The target, a YlxR domain-containing protein from Bacillota, has the sequence: MKKRKIPMRKCVGCQEMMPKKSLLRVVITPDDETHIDTTGKKSGRGSYVCYDEECLNKAMKNKGLEKSLKAKINKEMYETIDYSIKRYNLLNKGNNEI

The starting binder, an antibody Fv, has the sequences: VH: QVQLVQSGAEVKKPGSSVKVSCKASGGTSKNYTISWVRQAPGQGLEWMGWIFPILNLTNYAQKFQGRVIITADESSNTAYMELNSLKSEDTAVYYCAKLLDYDSYSRKYDFNVILAIWGQGTMVTVSS VL: DIVLTQTPLSLPVSLGDQASISCRSSQSLLNSDGNTYLHWYLQKPGQSPKLLIYKVSNRFSGVPDRFSGSGSGTDFTLKISRVEAEDLGVYFCSQSINYTYATFGAGTKLELK

A model of the two together, with the target as the first chain:
């Protein structure tokens, strides 16, 4: 019986290979617009970062998303990525429990 | 400034479902979270759940878990609330509301349920 | 669940009066992040609720300075220094100390004598 392969991708912040589903995907679509794509179904070149604020910070310093996507990432998209990581972590960690 | 416009009033039979829409306009459509709150006639406010559309993340009040489905269509900037297995006690005005998100006093994002901008409300009447 | 108890449920006033509305929480609303998550909404007759004050004392954009909020822990107060006709309606306190949900008080109706 053949085991399923889990798709792996590199986080452009920490450079570690992670399961694809555990990473935030940023895609540049054929019309040169950048989007967050949680489904993996948007057409275009994708780049990945952990749901980790330090990984985003590393990616911003090393221009990892820009290099991987071969495109500019504007301030508004970085703010959207940051907001999404924070929202994800607050929901999934439960850190603000009474 | 963001504005939220909801779909029109509905009359439903017990056991059916209703789907209310909430369209956002006039602001940044990508960085918002939408909550749903209802108010039965002459009663108080009852939080139902929220959605963060960019990640398709949802959270539901325990009372509505299993009966409510909150969705969003990013391309149309529209959130939806579907309530199934309707009963007469589900007769209420249903509101959508955008969370505050950015707290200008602390200059930080705050993801708690603080309902900054409200839609006009949608009356749903459940009667036989 | 965290219960919010508002008093009074009805508050008759004359225009120009000072008004004071109390909200008591069954649990502390102080989060480990240092914020206290108690908020106030006003629903005018025939309208949607509107945010007045968030995190105890922060007035939302466009809210007049005659509205003030105070309190800590479990006990909170909304004050209106001089009631105007546009202030009439139902005031709700709300808590969101756990980002997963919110609850509301039963409301206080501010109405003319």

The site lies mainly on a helix of the target that presents Glu79, Thr80, Tyr83, Ser84, Lys86, Arg87, Tyr88, Leu90 and Leu91, with strand residue Ile36 nearby. At the outset the heavy-chain CDRs supply most of the contact, and CDR-L3 reaches target Leu90. Binder residues are labelled heavy or light and numbered sequentially along each chain. Each variant is built on, and compared with, the best design so far, called the incumbent. All structures and binding outcomes here are computed predictions, and none has been measured.

## Heavy Leu55Val

The heavy Leu55Val variant is predicted to bind the target worse. In CDR-H2, the leucine rests against target Ser84 and Tyr88. Valine is shorter and branches nearer the backbone, so it may fail to reach them, although the mutant complex is too uncertain to confirm this.

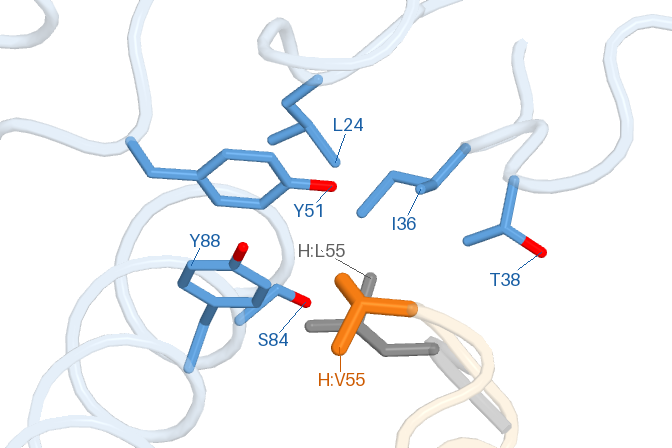
Heavy Leu55Val near target Ser84 and Tyr88, with the old side chain gray, the new one orange and target residues blue. The close-ups each come from a single predicted structure, whose polar contacts are dashed; the discussion ignores those that don't recur across predictions.

## Heavy Ile54Phe

With heavy Ile54Phe, predicted binding goes down sharply. This CDR-H2 isoleucine makes a hydrophobic contact with target Ile36, and its replacement leaves no reliable model of the complex. Phenylalanine is also hydrophobic, so its larger, rigid ring is the likelier problem.

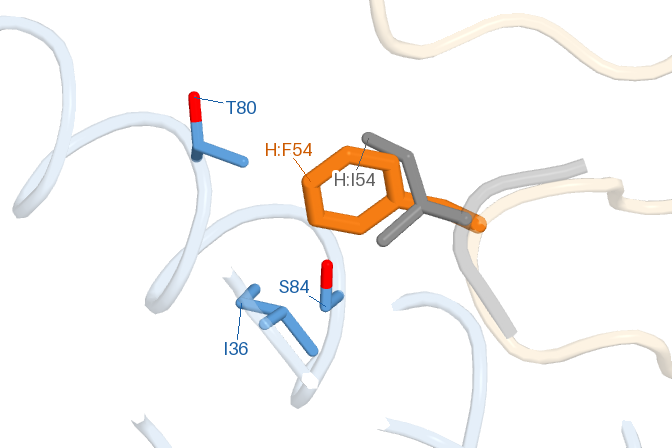
Heavy Ile54Phe beside target Ile36, Thr80 and Ser84.

## Light Ser32Gln

Light Ser32Gln leaves the predicted hold on the target much as it was. Neither side chain at this CDR-L1 position makes a persistent contact with the target, which probably explains the indifference. The serine stays.

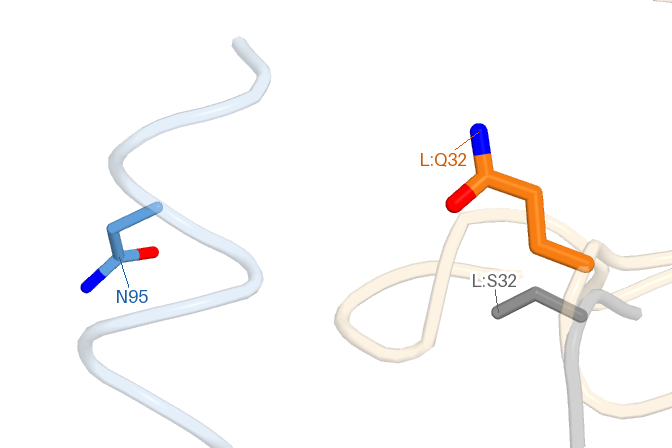
Light Ser32Gln with target Asn95.

## Heavy Phe52Leu + Leu57Phe

Introduced together, heavy Phe52Leu + Leu57Phe are a large setback for predicted binding. In CDR-H2, heavy Phe52 lies across target Tyr83, Ser84 and Arg87, while heavy Leu57 meets target Tyr88 and Leu91. The exchange preserves composition but moves the ring, suggesting that shape matters beyond overall hydrophobicity. The variant cannot be placed reliably, and neither mutation can be blamed alone.

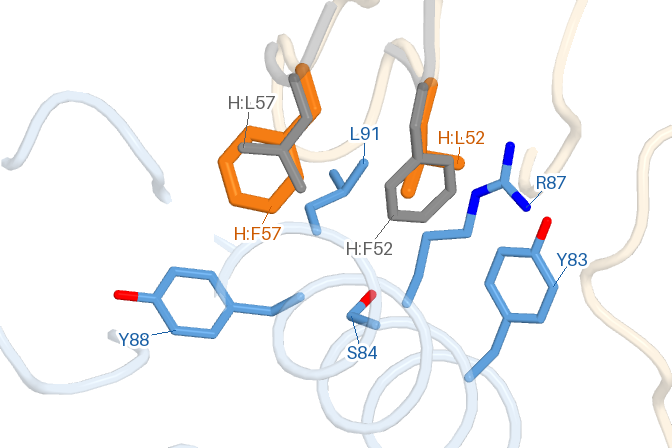
Heavy Phe52Leu + Leu57Phe with target Tyr83, Ser84, Arg87, Tyr88 and Leu91.

## Heavy Asp101Ser

Once heavy Asp101Ser is made, the binder is expected to grip the target more tightly. The CDR-H3 aspartate lies against target Tyr83, hydrogen-bonds to it and forms a salt bridge with target Arg87, whereas serine only grazes the tyrosine. The lost contacts do not explain a gain. Possibly, stripping water from the carboxylate costs more than its bonds repay. This variant becomes the incumbent.

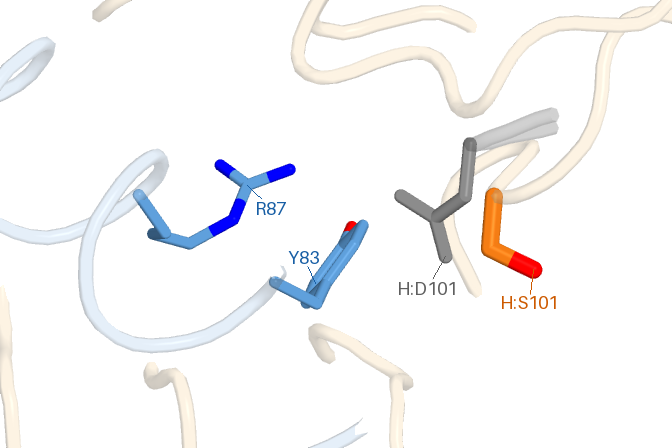
Heavy Asp101Ser beside target Tyr83 and Arg87.

## Heavy Thr33Met

The heavy Thr33Met variant is predicted to bind far worse. The CDR-H1 threonine hydrogen-bonds to target Arg87, and with methionine no dependable binding geometry emerges. A longer, nonpolar side chain may be a poor neighbour for the charged end of the arginine.

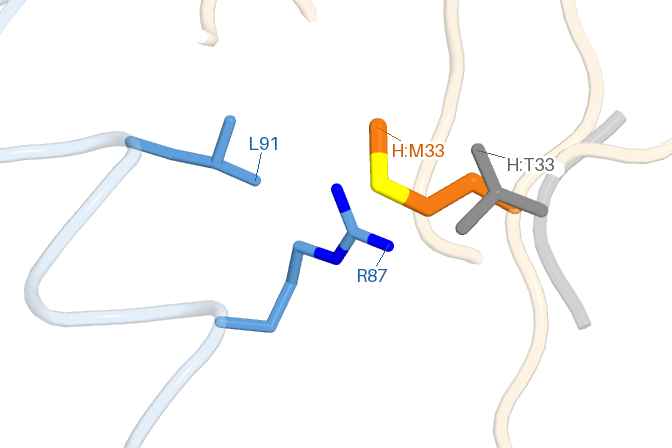
Heavy Thr33Met near target Arg87 and Leu91.

## Heavy Phe52Thr

With heavy Phe52Thr, computed binding falls steeply. Threonine trades the ring's packing against target Tyr83, Ser84 and Arg87 for a hydrogen bond to that arginine. Heavy Thr33 gains a hydrogen bond to target Tyr83, but heavy Asp110 loses its backbone bond to the same residue, and heavy Leu55 leaves target Thr38. The new polar bonds appear to be no substitute for a broad aromatic surface.

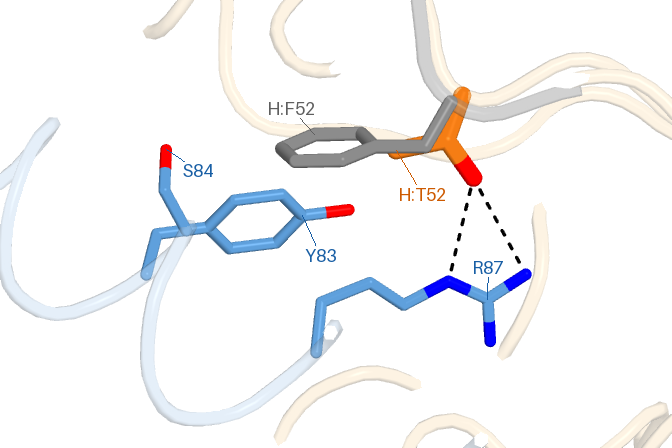
Heavy Phe52Thr against target Tyr83, Ser84 and Arg87.

## Heavy Asn31Trp

Heavy Asn31Trp leaves the modelled hold about where it was. The CDR-H1 asparagine touches target Tyr83, and tryptophan extends that contact to target Glu79 and Thr80. The position seems to have room for bulk without rewarding it, and the asparagine is retained.

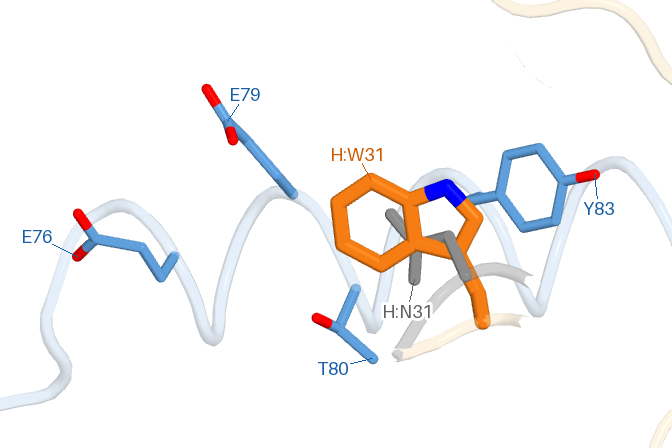
Heavy Asn31Trp with target Glu79, Thr80 and Tyr83.

## Heavy Ile114Pro + light Thr100Pro

In this binder, heavy Ile114Pro + light Thr100Pro amount to a major predicted setback. Heavy Ile114 in CDR-H3 has no lasting target contact, while light Thr100 in CDR-L3 touches target Leu91. Proline restricts the backbone and removes its amide hydrogen, so either loop could be distorted. The resulting model is too doubtful to say which.

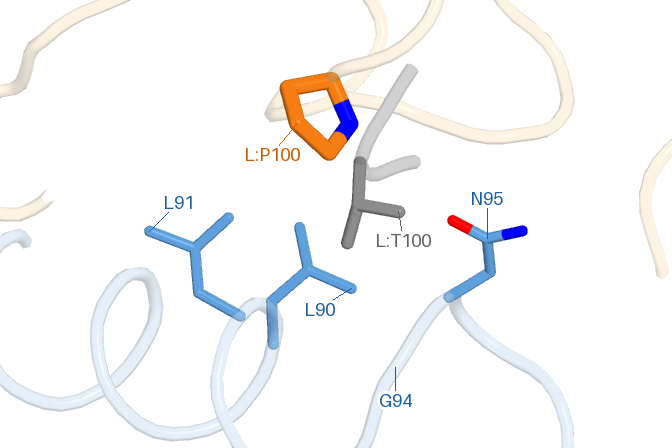
Light Thr100Pro near target Leu90, Leu91, Gly94 and Asn95.

## Heavy Tyr109Asp

Once heavy Tyr109Asp is made, the predicted grip is looser than the incumbent's. The CDR-H3 tyrosine sits against target Tyr83, whereas aspartate finds no stable partner, and heavy Asn31 also loses touch with target Tyr83. The cost plausibly comes from removing aromatic packing, perhaps compounded by a negative charge near target Glu79.

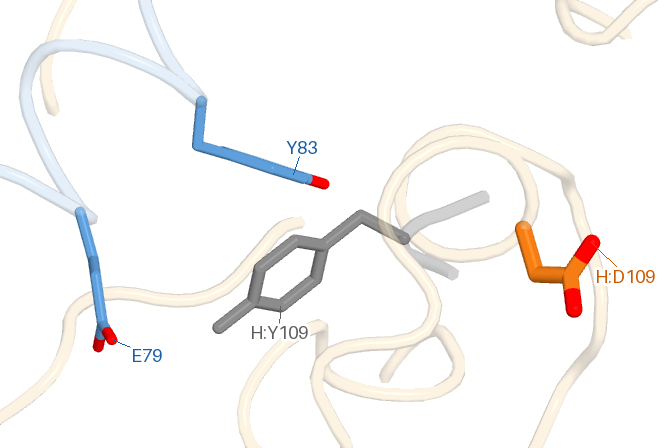
Heavy Tyr109Asp near target Glu79 and Tyr83.

## Heavy Asn59Gly

The heavy Asn59Gly variant is expected to bind worse. Removing this CDR-H2 side chain removes its contact with target Leu91. Hydrogen bonds from heavy Thr33 to target Arg87 and from the heavy Asp110 backbone to target Tyr83 also disappear, as does the contact of heavy Leu55 with target Thr38. Such scattered losses suggest that a flexible glycine unsettles the wider fit.

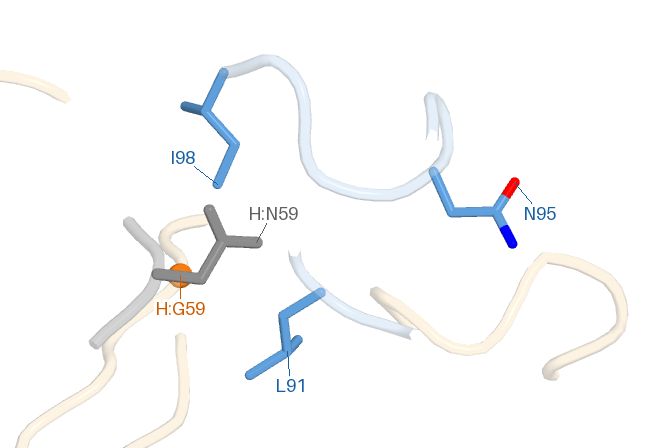
Heavy Asn59Gly with target Leu91, Asn95 and Ile98.

## Heavy Val113Ile + light Tyr99Phe

With heavy Val113Ile + light Tyr99Phe, predicted binding goes up. Heavy position 113 in CDR-H3 has no regular target contact either way, and the CDR-L3 ring stays against target Leu90 without its hydroxyl. Heavy Leu57 loses target Tyr88, heavy Phe111 loses target Leu90, and the heavy Asp110 backbone bond to target Tyr83 goes.

These contacts do not account for the gain. A less polar ring may suit the leucine, or isoleucine may support its loop, but the effects cannot be separated. Both mutations enter the incumbent.

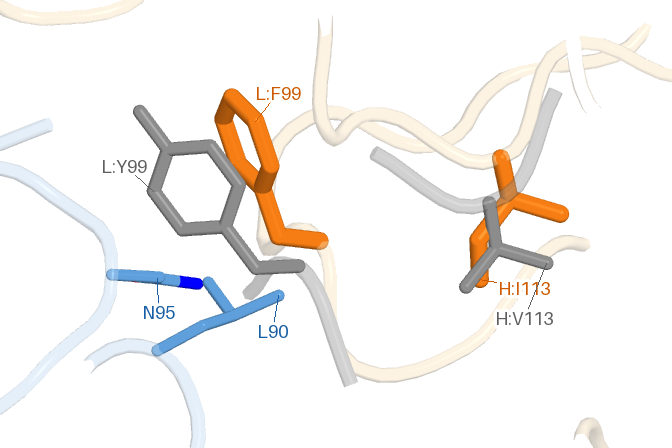
Light Tyr99Phe and heavy Val113Ile, with target Leu90 and Asn95.

## Heavy Leu55Phe + Phe111Tyr

Heavy Leu55Phe + Phe111Tyr leave the predicted hold far looser. Heavy Leu55 fits against target Ser84 and Tyr88. Heavy Phe111, in CDR-H3, covers target Tyr83, Lys86 and Arg87, and makes a backbone hydrogen bond to the arginine. Both replacements are larger and either might crowd the helix, but no trustworthy arrangement is obtained to distinguish them.

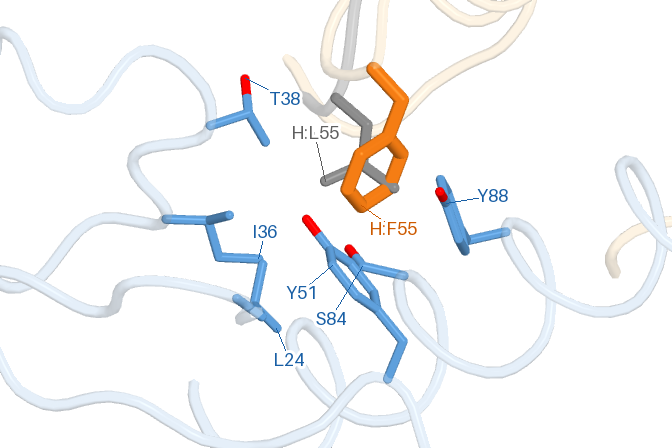
Heavy Leu55Phe among target Ile36, Thr38, Ser84 and Tyr88.

## Heavy Leu57Phe + light Thr100Lys

Introduced as a pair, heavy Leu57Phe + light Thr100Lys are a severe setback for computed binding. Heavy position 57 moves from target Arg87 and Leu91 to target Tyr88, and light position 100, disengaged in the incumbent, hydrogen-bonds to target Asn96. Heavy Ile54 gains target Thr80 and heavy Phe111 regains target Leu90, while heavy Asn59 loses target Leu91 and heavy Tyr109 loses a hydrogen bond to target Glu79. Both variants carrying heavy Phe57 fare badly, which casts suspicion on the ring, though neither isolates it.

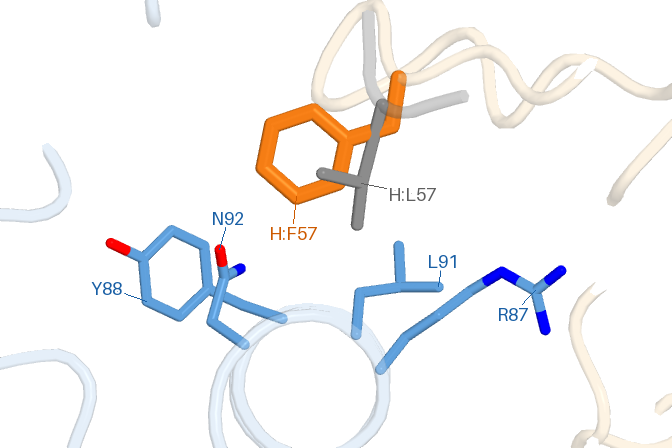
Heavy Leu57Phe with target Arg87, Tyr88, Leu91 and Asn92.

## Heavy Ser101Asn

Once heavy Ser101Asn is made, the binder is predicted to grip about as tightly as the incumbent. Asparagine turns serine's faint contact with target Tyr83 into a hydrogen bond, without evident benefit. It resembles the original aspartate but is uncharged, which fits the idea that charge was the liability. Serine is kept.

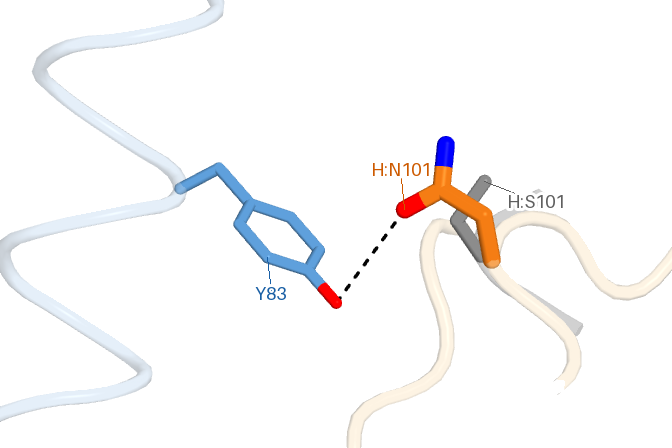
Heavy Ser101Asn beside target Tyr83.

## Heavy Thr33Glu + light Thr100Ile

The heavy Thr33Glu + light Thr100Ile variant is predicted to bind about as well, and is not adopted. Heavy Thr33 by now only brushes target Tyr83 and Arg87. Glutamate lies against both, with a hydrogen bond to the tyrosine and a salt bridge to the arginine, while light Ile100 reaches target Asn95. Heavy Ser101 bonds to target Tyr83 and heavy Phe111 touches target Leu90, but heavy Leu57 loses target Arg87 and heavy Tyr109 its bond to target Glu79.

Since glutamate is accommodated, at least in this pairing, length alone seems unlikely to explain the methionine result.

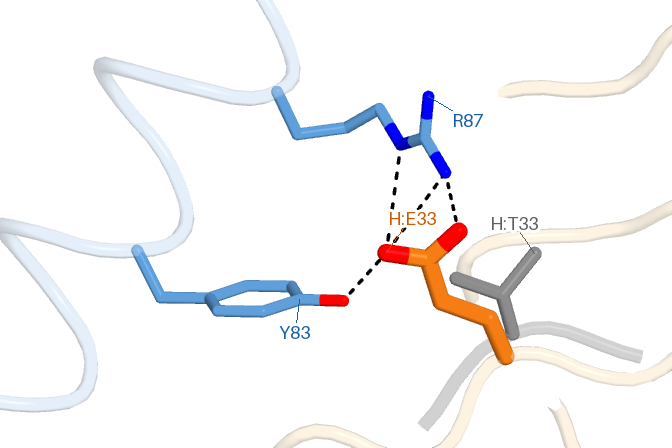
Heavy Thr33Glu with target Tyr83 and Arg87.

## Heavy Leu57Thr

With heavy Leu57Thr, predicted binding stays put. Leucine packs against target Arg87 and Leu91, whereas threonine merely skims the arginine. Heavy Asn59 loses target Leu91 and heavy Tyr109 its bond to target Glu79. New contacts may compensate: heavy Ile54 with target Thr80, heavy Tyr109 with target Lys86, and heavy Phe111 with target Leu90. The leucine remains, though it appears dispensable.

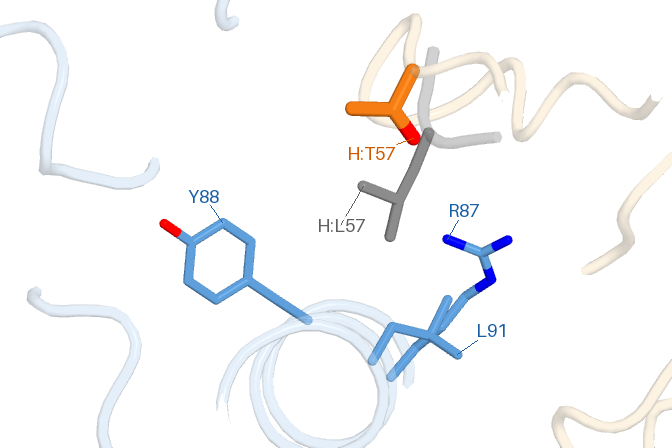
Heavy Leu57Thr near target Arg87, Tyr88 and Leu91.

## Heavy Phe111Leu

Heavy Phe111Leu makes the predicted hold tighter than the incumbent's. Leucine preserves the packing against target Tyr83, Lys86 and Arg87, together with the backbone hydrogen bond to the arginine. With the partners unchanged, the contacts give no explanation, but a smaller, more flexible side chain may settle more easily against the helix. The mutation is carried forward.

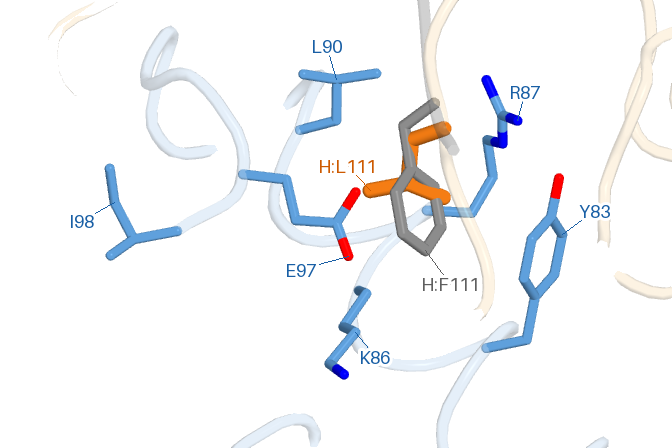
Heavy Phe111Leu with target Tyr83, Lys86, Arg87 and Leu90.

## What the target wants from a binder

The best design carries heavy Asp101Ser + Phe111Leu + Val113Ile and light Tyr99Phe. It is predicted to bind far better than the starting antibody, with a confidently modelled interface.

Its sequences are: VH: QVQLVQSGAEVKKPGSSVKVSCKASGGTSKNYTISWVRQAPGQGLEWMGWIFPILNLTNYAQKFQGRVIITADESSNTAYMELNSLKSEDTAVYYCAKLLSYDSYSRKYDLNIILAIWGQGTMVTVSS VL: DIVLTQTPLSLPVSLGDQASISCRSSQSLLNSDGNTYLHWYLQKPGQSPKLLIYKVSNRFSGVPDRFSGSGSGTDFTLKISRVEAEDLGVYFCSQSINFTYATFGAGTKLELK

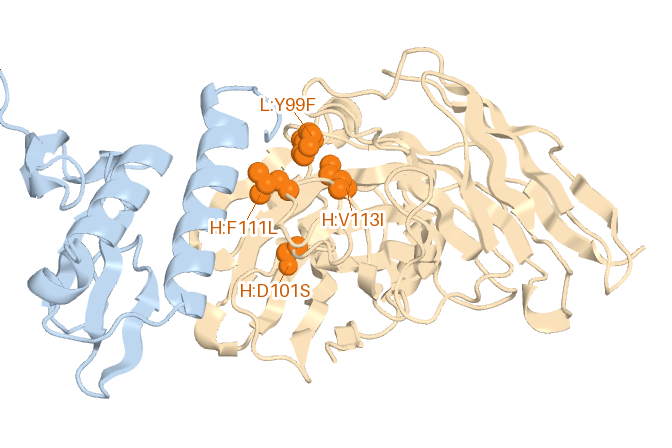
The final complex, with the target pale blue, the binder pale orange and side chains that differ from the start as orange spheres.

The predictions favor close, largely nonpolar packing around target Tyr83 and Arg87. They support an aromatic ring at heavy 52, tyrosine at heavy 109 beside target Glu79 and Tyr83, leucine at heavy 111, and a small, uncharged polar residue at heavy 101. Heavy Ile54 against target Ile36 and heavy Leu55 against target Ser84 and Tyr88 appear best left alone. Farther along the helix, heavy Trp50 and Asn59 meet target Leu91, and light Phe99 meets target Leu90, although that phenylalanine is favored only jointly with heavy Ile113. Heavy 31 and light 32 tolerate the changes tried, and heavy 57 accepts threonine.

The predictions disfavor methionine at heavy 33, threonine at heavy 52, phenylalanine at heavy 54, valine at heavy 55, glycine at heavy 59 and aspartate at heavy 101 or 109. New rings at heavy 55 or 57, tyrosine at heavy 111, lysine at light 100 and prolines in the CDR3 loops are suspect, but only on the evidence of paired mutations. Added hydrogen bonds and salt bridges bring no predicted gain in these variants, so well-fitted side chains seem the better aim.